A binder at this site has to satisfy two kinds of chemistry at once. The target, a thermonuclease family protein from Pseudomonadota, presents carboxylates interspersed with arginines and lysines, alongside a less polar surface of tryptophans and prolines. Covering the nonpolar groups is generally favorable, whereas stripping water from a charge is costly unless a suitable partner takes its place.

Target sequence: MVCASPLAFADFSGKVIGITDGDTITVLREKTPVKIRLADIDAPESAQPFGNRAKQTLSDLAFGKVVRVDARGKDKYRRTLATIYIDDKNVNAEMVRLGMAWVYRKHAPKKPGLYRIESEAKLARRGLWADSKPVPP

The starting binder is a 114-residue nanobody: DVQLQESGGGLVQAGGSLRLSCAASGSIDDFPAMGWWRQAPGKEREFVARIFIGGGAVLADSVKGRFTISIDSAENTLALQMNRLKPEDTAVYYCFAFSRRQYWGQGTQVTVSS

A model of the two together, with the target as the first chain:
Amino acid sequence: MVCASPLAFADFSGKVIGITDGDTITVLREKTPVKIRLADIDAPESAQPFGNRAKQTLSDLAFGKVVRVDARGKDKYRRTLATIYIDDKNVNAEMVRLGMAWVYRKHAPKKPGLYRIESEAKLARRGLWADSKPVPP
Amino acid sequence: DVQLQESGGGLVQAGGSLRLSCAASGSIDDFPAMGWWRQAPGKEREFVARIFIGGGAVLADSVKGRFTISIDSAENTLALQMNRLKPEDTAVYYCFAFSRRQYWGQGTQVTVSS
Repeated sequence: MVCASPLAFADFSGKVIGITDGDTITVLREKTPVKIRLADIDAPESAQPFGNRAKQTLSDLAFGKVVRVDARGKDKYRRTLATIYIDDKNVNAEMVRLGMAWVYRKHAPKKPGLYRIESEAKLARRGLWADSKPVPP
Repeated sequence: DVQLQESGGGLVQAGGSLRLSCAASGSIDDFPAMGWWRQAPGKEREFVARIFIGGGAVLADSVKGRFTISIDSAENTLALQMNRLKPEDTAVYYCFAFSRRQYWGQGTQVTVSS
């Protein structure tokens, strides 16, 4: 009989079975769905302008794939706050690199690499940074 | 939820200056972008200027070189400095903030007399 890896309670792997919006997914941990809030980033709500594009981008990156979840706790809505990885690629950072999310400054004041990625996305006019004016409702 | 309140509008002669301010009820550091739109009588609302948190401003061609947009994090305000005003700048000016949701102010009137 083989025991599982020693750090499973902070880190786990599972299949992405749902995308709620550009910063929220559902990962299947064994047989239990776990709602994941992508740490350090923020994205428009799915119903807001640009929100569906951010949601679709995260779906393209992660839906149906096995991710490693580096959990850091829970937020006030009891979602698991985490950085997620596919083959060691940081998906949270990739959303920022593509201009589909921004750095959540209130909770990521000391993430210079992530701010640099955001700045590069702005300069390259990627994603939300290409759209210079929102459409009024 | 977030409330935006514009101030600084008024009547000014052509060639004059005005400074608009927009106060937010929440921290403006939470908004990746803020900006200004305007609507002249009988016309559609048009883009004036936008600034990203951390810098990076875009202004409409019609106001480049005359208007400057800035954020004062210490005062928690967005500002629009309007110089060399023309009668065609006459409009209601609206503050705008972009985040997970979009927020708009109620507007402030700017009137530029010839």

All structures and binding outcomes here are computed, and none has been tested by experiment. Residues are numbered sequentially along each chain, without an antibody numbering scheme. Substitutions are always in the binder, and each design is made from and compared with the best so far, called the reference.

## Design 1: position 29

When D to F at position 29 is introduced into the starting nanobody, predicted binding holds steady. This CDR1 aspartate only grazes target R105, and the phenylalanine does the same. Neither side chain appears to contribute much, and the reference stays as it is.

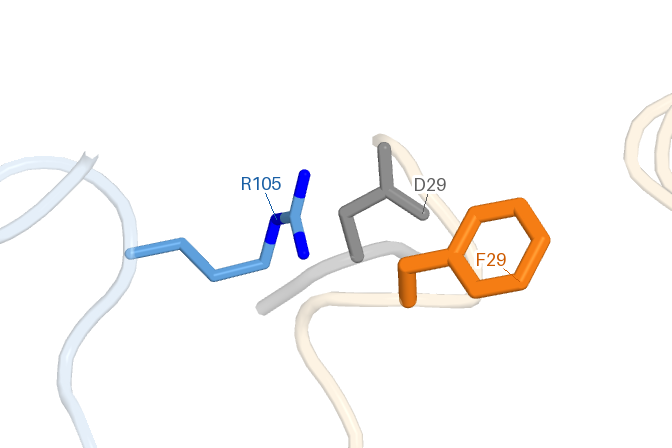
D to F at position 29 beside target R105, with the old side chain in gray, the new one in orange and the target in blue. In every panel, a dashed line is a polar contact in that particular model; a bond that most other predictions lack is treated as absent in the text.

## Design 2: position 100

Checked computationally, R to Y at position 100 looks like a major downgrade. In the reference, this CDR3 arginine forms salt bridges with target D21, D23 and D42 and hydrogen-bonds to the backbone of target A43. The variant has no reliable modeled placement, so its contacts are unknown. A likely cause is that neutral tyrosine cannot balance the clustered carboxylates.

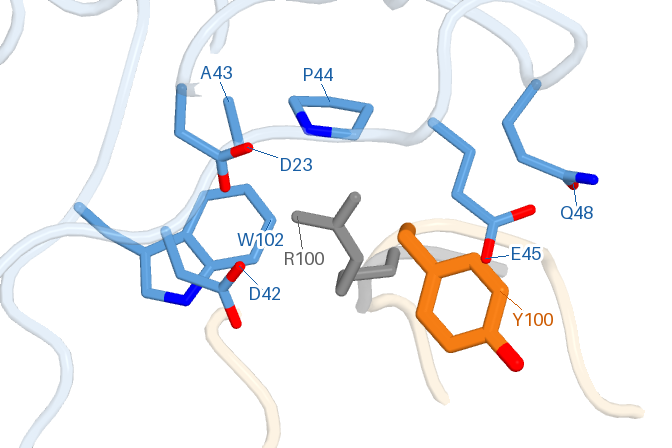
R to Y at position 100, overlaid on the reference pose, with target D23, D42 and E45.

## Design 3: positions 50 and 101

In short, the prediction for R to N at position 50 with R to Y at position 101 is much worse. Binder R50 in CDR2 rests against target S132, while binder R101 in CDR3 lies along target E45 and Q48 and pairs its charge with E45. No trustworthy complex emerges for the variant. Losing that salt bridge may matter, but the two substitutions cannot be separated.

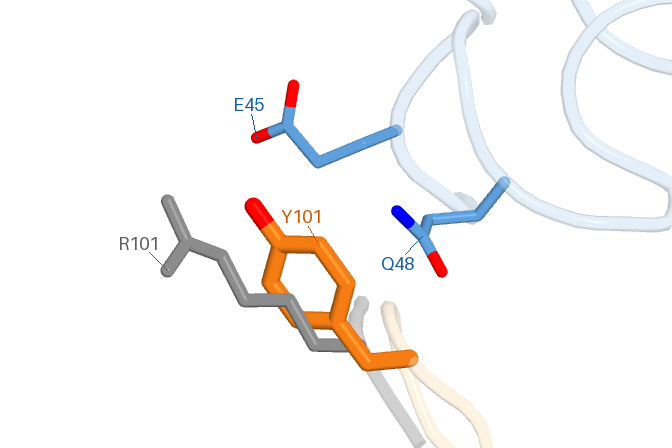
R to Y at position 101 with target E45 and Q48.

## Design 4: position 32

Carrying P to A at position 32, the binder is essentially unchanged in predicted binding. The CDR1 proline contacts target W102 and W129, whereas alanine keeps only W102. Elsewhere, binder D29 gains a backbone hydrogen bond to target R105 and binder D30 meets target Y104, while binder R50 loses its packing on target S132. These shifts may cancel, and the alanine is not kept.

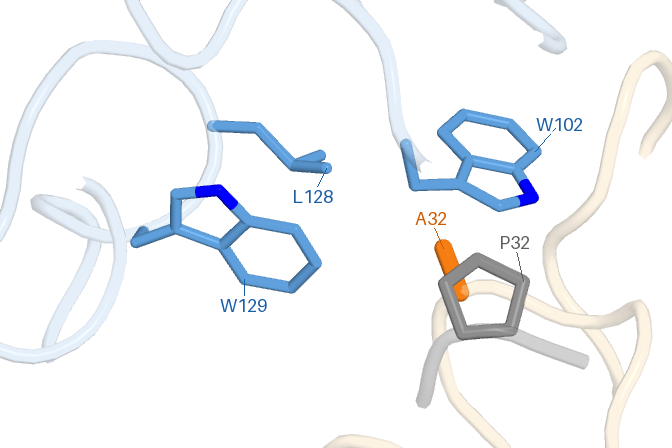
P to A at position 32 with target W102, L128 and W129.

## Design 5: positions 96 and 100

When F to G at position 96 and R to L at position 100 enter the reference, predicted binding falls sharply. Glycine removes the ring that sits on target P134, and leucine offers only hydrocarbon where arginine paired with the target's aspartates. The variant cannot be placed with confidence. The lost charge is a plausible cause, as in design 2, though the missing ring may contribute.

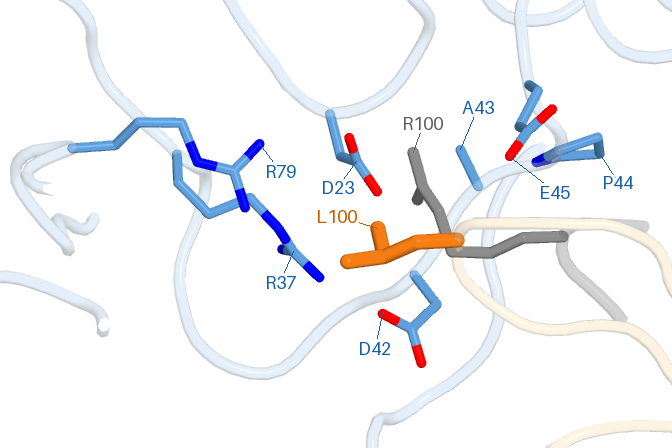
R to L at position 100 with target D23, R37, D42 and E45.

## Design 6: positions 32 and 58

In the model, P to F at position 32 with V to E at position 58 looks like an upgrade. Binder F32 retains target W102 and W129 and adds L128, as suits a larger nonpolar side chain on a hydrophobic patch. In CDR2, V58 has no stable partner, whereas E58 forms a salt bridge with target K133.

The backbone hydrogen bond to target K122 moves from binder I53 to G55, and binder R100 loses its bridge to target D42 and comes near the like charge of target R79. Either substitution could supply the net gain, and both pass into the new reference.

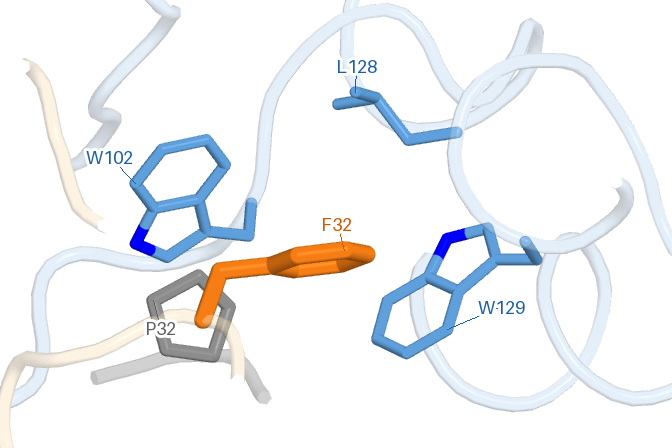
P to F at position 32 with target W102, L128 and W129.

## Design 7: positions 54 and 96

The computed verdict on G to Y at position 54 with F to I at position 96 is much worse. In the reference, binder G54 in CDR2 skims target K122 and binder F96 contacts target P134. The variant has no dependable pose. Tyrosine might disturb a loop that needs glycine's flexibility, or isoleucine might fit the proline less well than a flat ring.

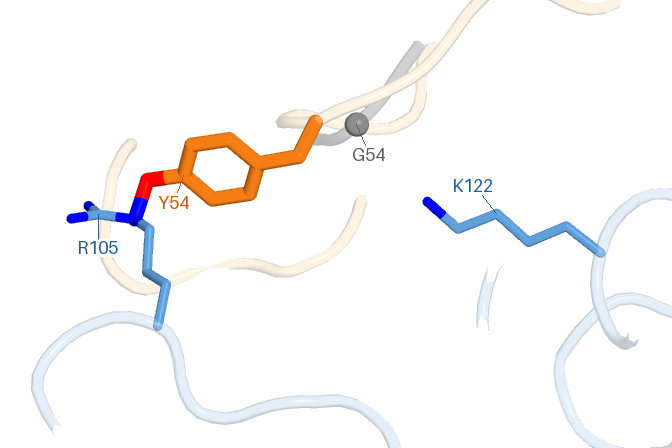
G to Y at position 54 with target R105 and K122.

## Design 8: positions 50 and 99

With R to S at position 50 and S to I at position 99, the binder is severely impaired in predicted binding. Both original residues make only glancing contact, R50 with target S132 and S99 with target P44 and W102, and the variant finds no convincing placement. These contacts do not explain so large a loss, although branched isoleucine could crowd CDR3.

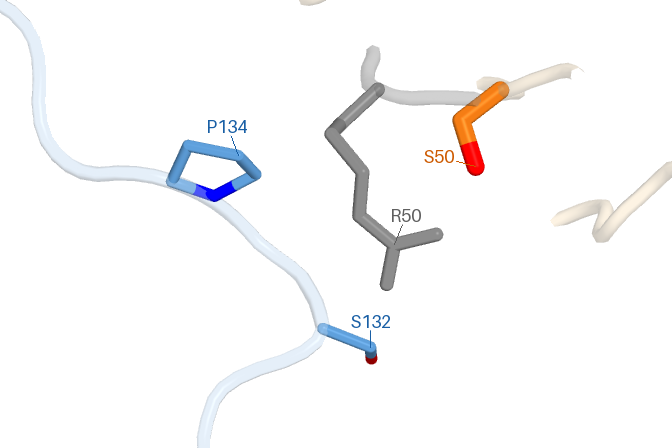
R to S at position 50 with target S132 and P134.

## Design 9: positions 30 and 99

When D to Y at position 30 and S to G at position 99 are introduced, predicted binding improves. Binder D30 lies against target Y104; tyrosine keeps that contact and also packs against and hydrogen-bonds to target K106. Its ring and hydroxyl suit a lysine, which has both a nonpolar stem and a polar tip.

Binder G99, like the serine, only brushes target P44 and W102, but it may let the loop adjust, since neighboring R100 regains its bridge to target D42. Binder E58 also picks up a salt bridge with target R125. Both substitutions are carried forward, with their separate shares unknown.

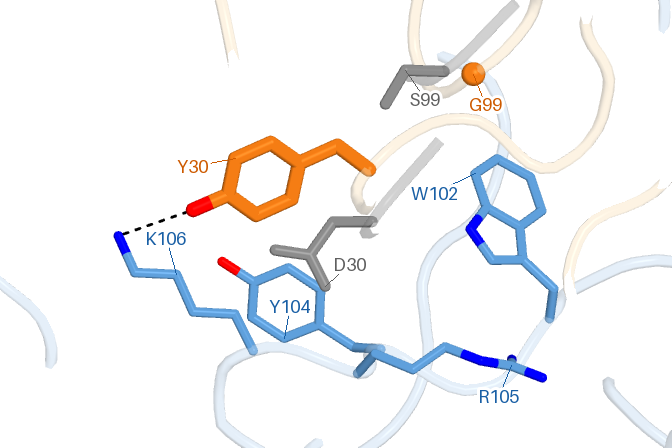
D to Y at position 30 and S to G at position 99 with target W102, Y104 and K106.

## Design 10: positions 58 and 100

Evaluated computationally, E to V at position 58 with R to Q at position 100 looks like a steep downgrade. Valine gives up the bridge to target R125 and scarcely reaches target D131. Glutamine keeps the backbone hydrogen bond with target E45 and hydrogen-bonds to target D23, but makes none of arginine's salt bridges. Polarity seems a poor replacement for charge, though both positions lose ion pairs here.

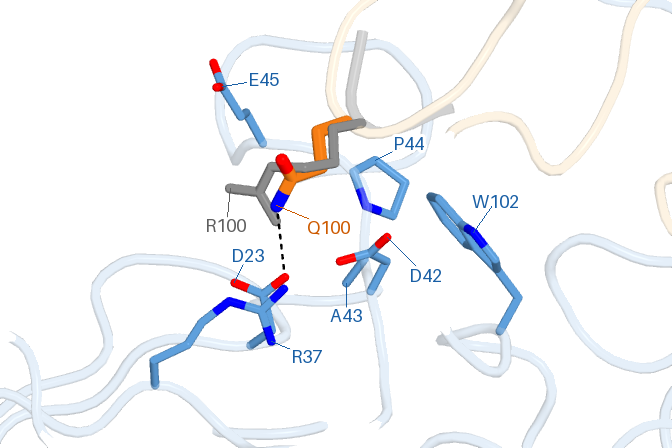
R to Q at position 100 with target D23, D42 and E45.

## Design 11: position 33

Put briefly, A to S at position 33 is predicted to be much better. Neither alanine nor serine at this CDR1 position makes a lasting contact with the target, and the one gain is indirect: binder F98 now lies against target K133. The hydroxyl might steady the binder's own loops, but the contacts do not account for the size of the effect. This design becomes the reference.

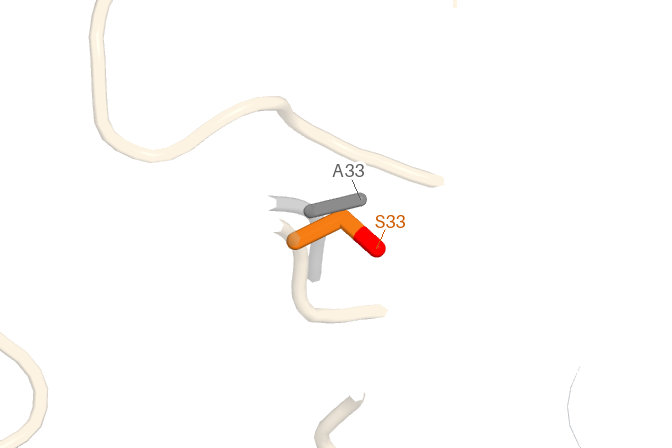
A to S at position 33, with no target residue near enough to be drawn.

## Design 12: position 100

Carrying R to T at position 100, the binder is predicted to bind far less well than the reference. Threonine touches target D42 and W102 and preserves the backbone hydrogen bond with target E45, but the aspartate salt bridges and the hydrogen bond to target A43 disappear. Binder W37, R50 and F98 also lose contacts along target S132 to P134. This single substitution shows that the modeled interface depends on the arginine side chain, presumably for its reach and charge.

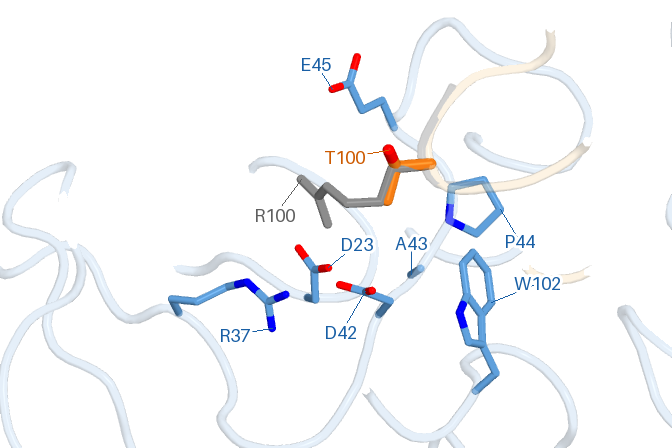
R to T at position 100 with target D23, D42, E45 and W102.

## Design 13: positions 31 and 102

When F to Y at position 31 and Q to F at position 102 are introduced, predicted binding declines. Binder F31 grazes target W102, and tyrosine has no steady partner. In CDR3, F102 retains glutamine's contacts with target Q48, P49 and P134, but loses the packing on target V135 and the hydrogen bond to its backbone, which a phenyl ring cannot make.

Framework contacts form with target K133 and P137, while others vanish, including the bridge from binder E58 to target R125. The missing amide is a reasonable suspect, but it is not tested alone.

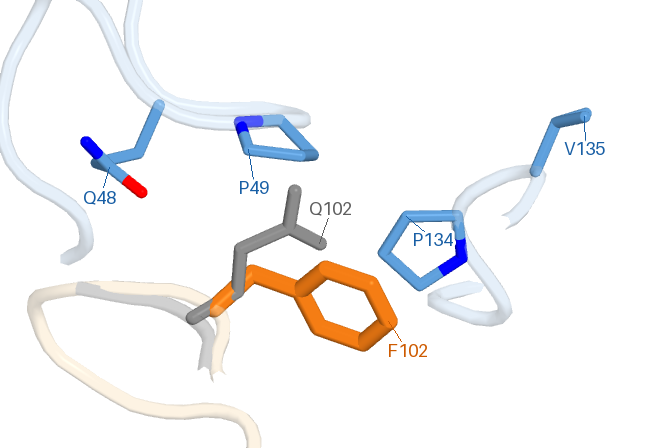
Q to F at position 102 with target Q48, P49, P134 and V135.

## Design 14: positions 31 and 100

As modeled, F to I at position 31 with R to K at position 100 looks like a downgrade. Binder I31 is as marginal against target W102 as the phenylalanine. Lysine keeps the bridge to target D23 and the hydrogen bonds with target A43 and E45, but no longer bridges to D21 or D42. Binder F98 also loses target K133 and P134, while binder D29 gains a bridge to target K106.

The decline is milder than in designs with a neutral residue at position 100. This suggests that charge helps and arginine's broad guanidinium helps more, although position 31 clouds the comparison.

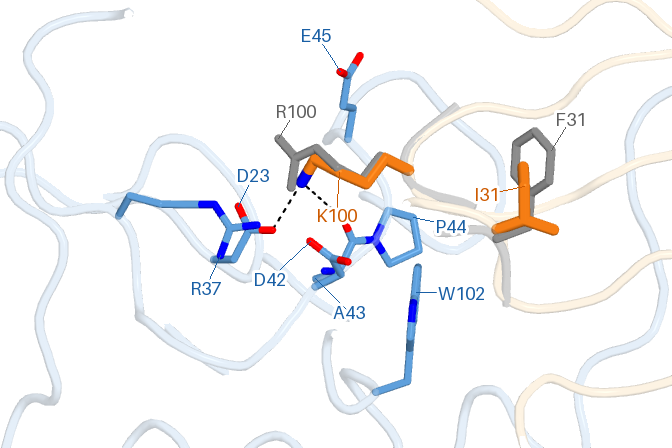
R to K at position 100 and F to I at position 31 with target D23, D42, E45 and W102.

## Design 15: positions 30 and 32

The prediction for Y to E at position 30 with F to M at position 32 comes down to far worse. Glutamate trades tyrosine's packing on target Y104 and K106, and its backbone hydrogen bond to target W102, for a salt bridge with K106. Methionine reaches the same target residues as phenylalanine. Binder F98 meanwhile gains target F50 but loses P49, K133 and P134. One or both CDR1 rings may help seat the wider interface.

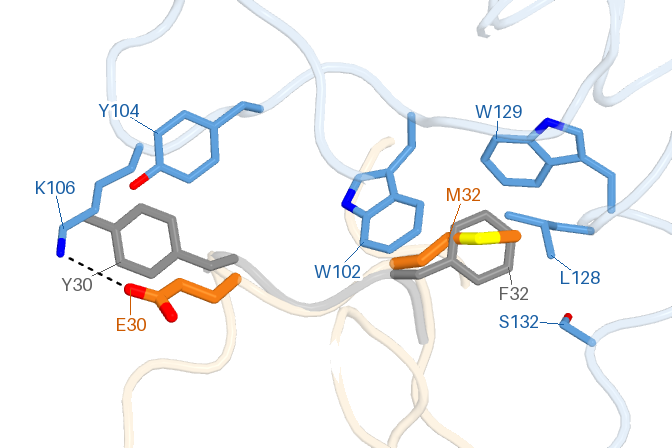
F to M at position 32 and Y to E at position 30 with target W102, Y104, K106 and W129.

## Design 16: positions 96 and 99

Bearing F to L at position 96 and G to N at position 99, the binder is greatly weakened in predicted binding. Leucine still contacts target P134, and asparagine brushes target D42 instead of P44 and W102. Farther away, binder Y30 loses target Y104 and binder R50 loses its hydrogen bond to target W129, although binder I53 and R100 gain contacts. The local contacts explain little; the binder may sit differently as a whole.

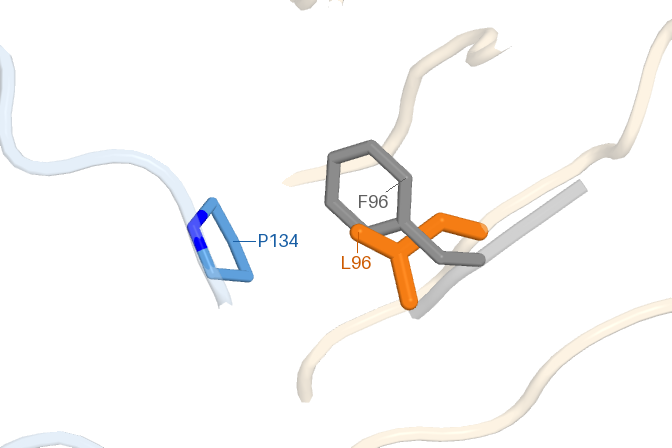
F to L at position 96 with target P134.

## Design 17: positions 31 and 54

When F to T at position 31 and G to F at position 54 are introduced, predicted binding drops steeply. Binder F31 and G54 only skim target W102 and R105, respectively, and the variant's placement is too uncertain to read. A ring replaces G54, as in design 7, which hints at a need for a small or flexible residue, but each design includes a second substitution.

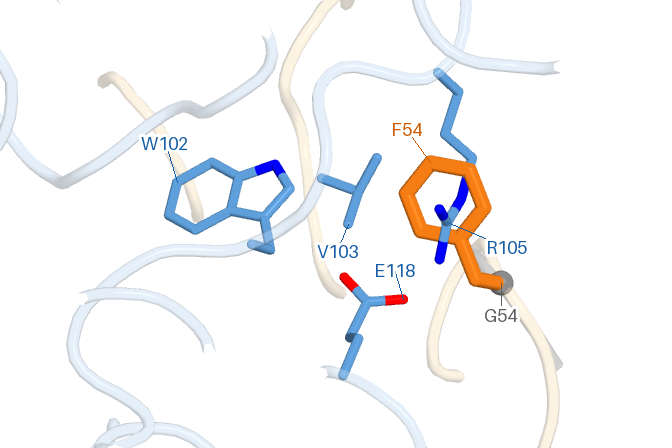
G to F at position 54, overlaid on the reference pose, with target W102, V103, R105 and E118.

## The resulting nanobody

Design 11 is the best overall, with a confidently modeled interface and predicted binding far better than at the start. It carries D to Y at position 30, P to F at position 32, A to S at position 33, V to E at position 58 and S to G at position 99.

Final sequence: DVQLQESGGGLVQAGGSLRLSCAASGSIDYFFSMGWWRQAPGKEREFVARIFIGGGAELADSVKGRFTISIDSAENTLALQMNRLKPEDTAVYYCFAFGRRQYWGQGTQVTVSS

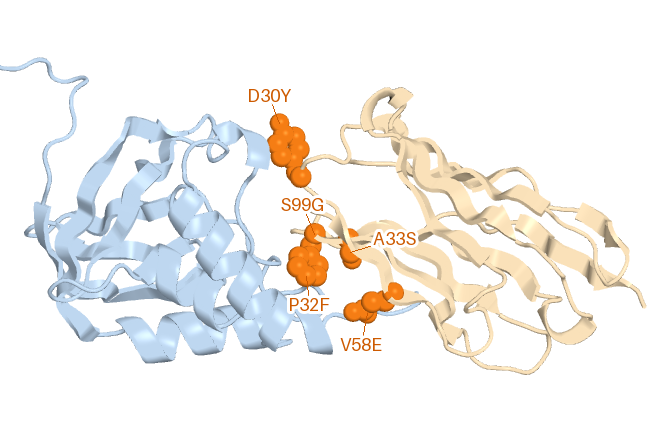
The final complex, with the target in pale blue, the binder in pale orange and side chains that differ from the start as orange spheres.

## What the predictions favor

The clearest preference is for arginine at binder position 100, where it pairs with target D21, D23 and D42 despite the nearby target R37 and R79. In CDR1, the predictions favor aromatic residues: binder Y30 against target Y104 and K106, and binder F32 against target W102, L128 and W129. Serine is strongly favored over alanine at position 33, apparently indirectly.

Binder W37, F96, F98 and W104 cover the target's proline-rich tail, while binder Q102 hydrogen-bonds to its backbone. Binder R101 and E58 supply complementary charges for target E45 and R125, respectively. Support for these roles comes from modeled contacts and, for some, paired substitutions.

The predictions argue against replacing R100, especially with a neutral residue, and against trading the CDR1 rings for flexible side chains, even when a salt bridge results. With less certainty, because the substitutions come in pairs, they also favor keeping R50, F96 and Q102 and avoiding bulk at binder positions 54 and 99.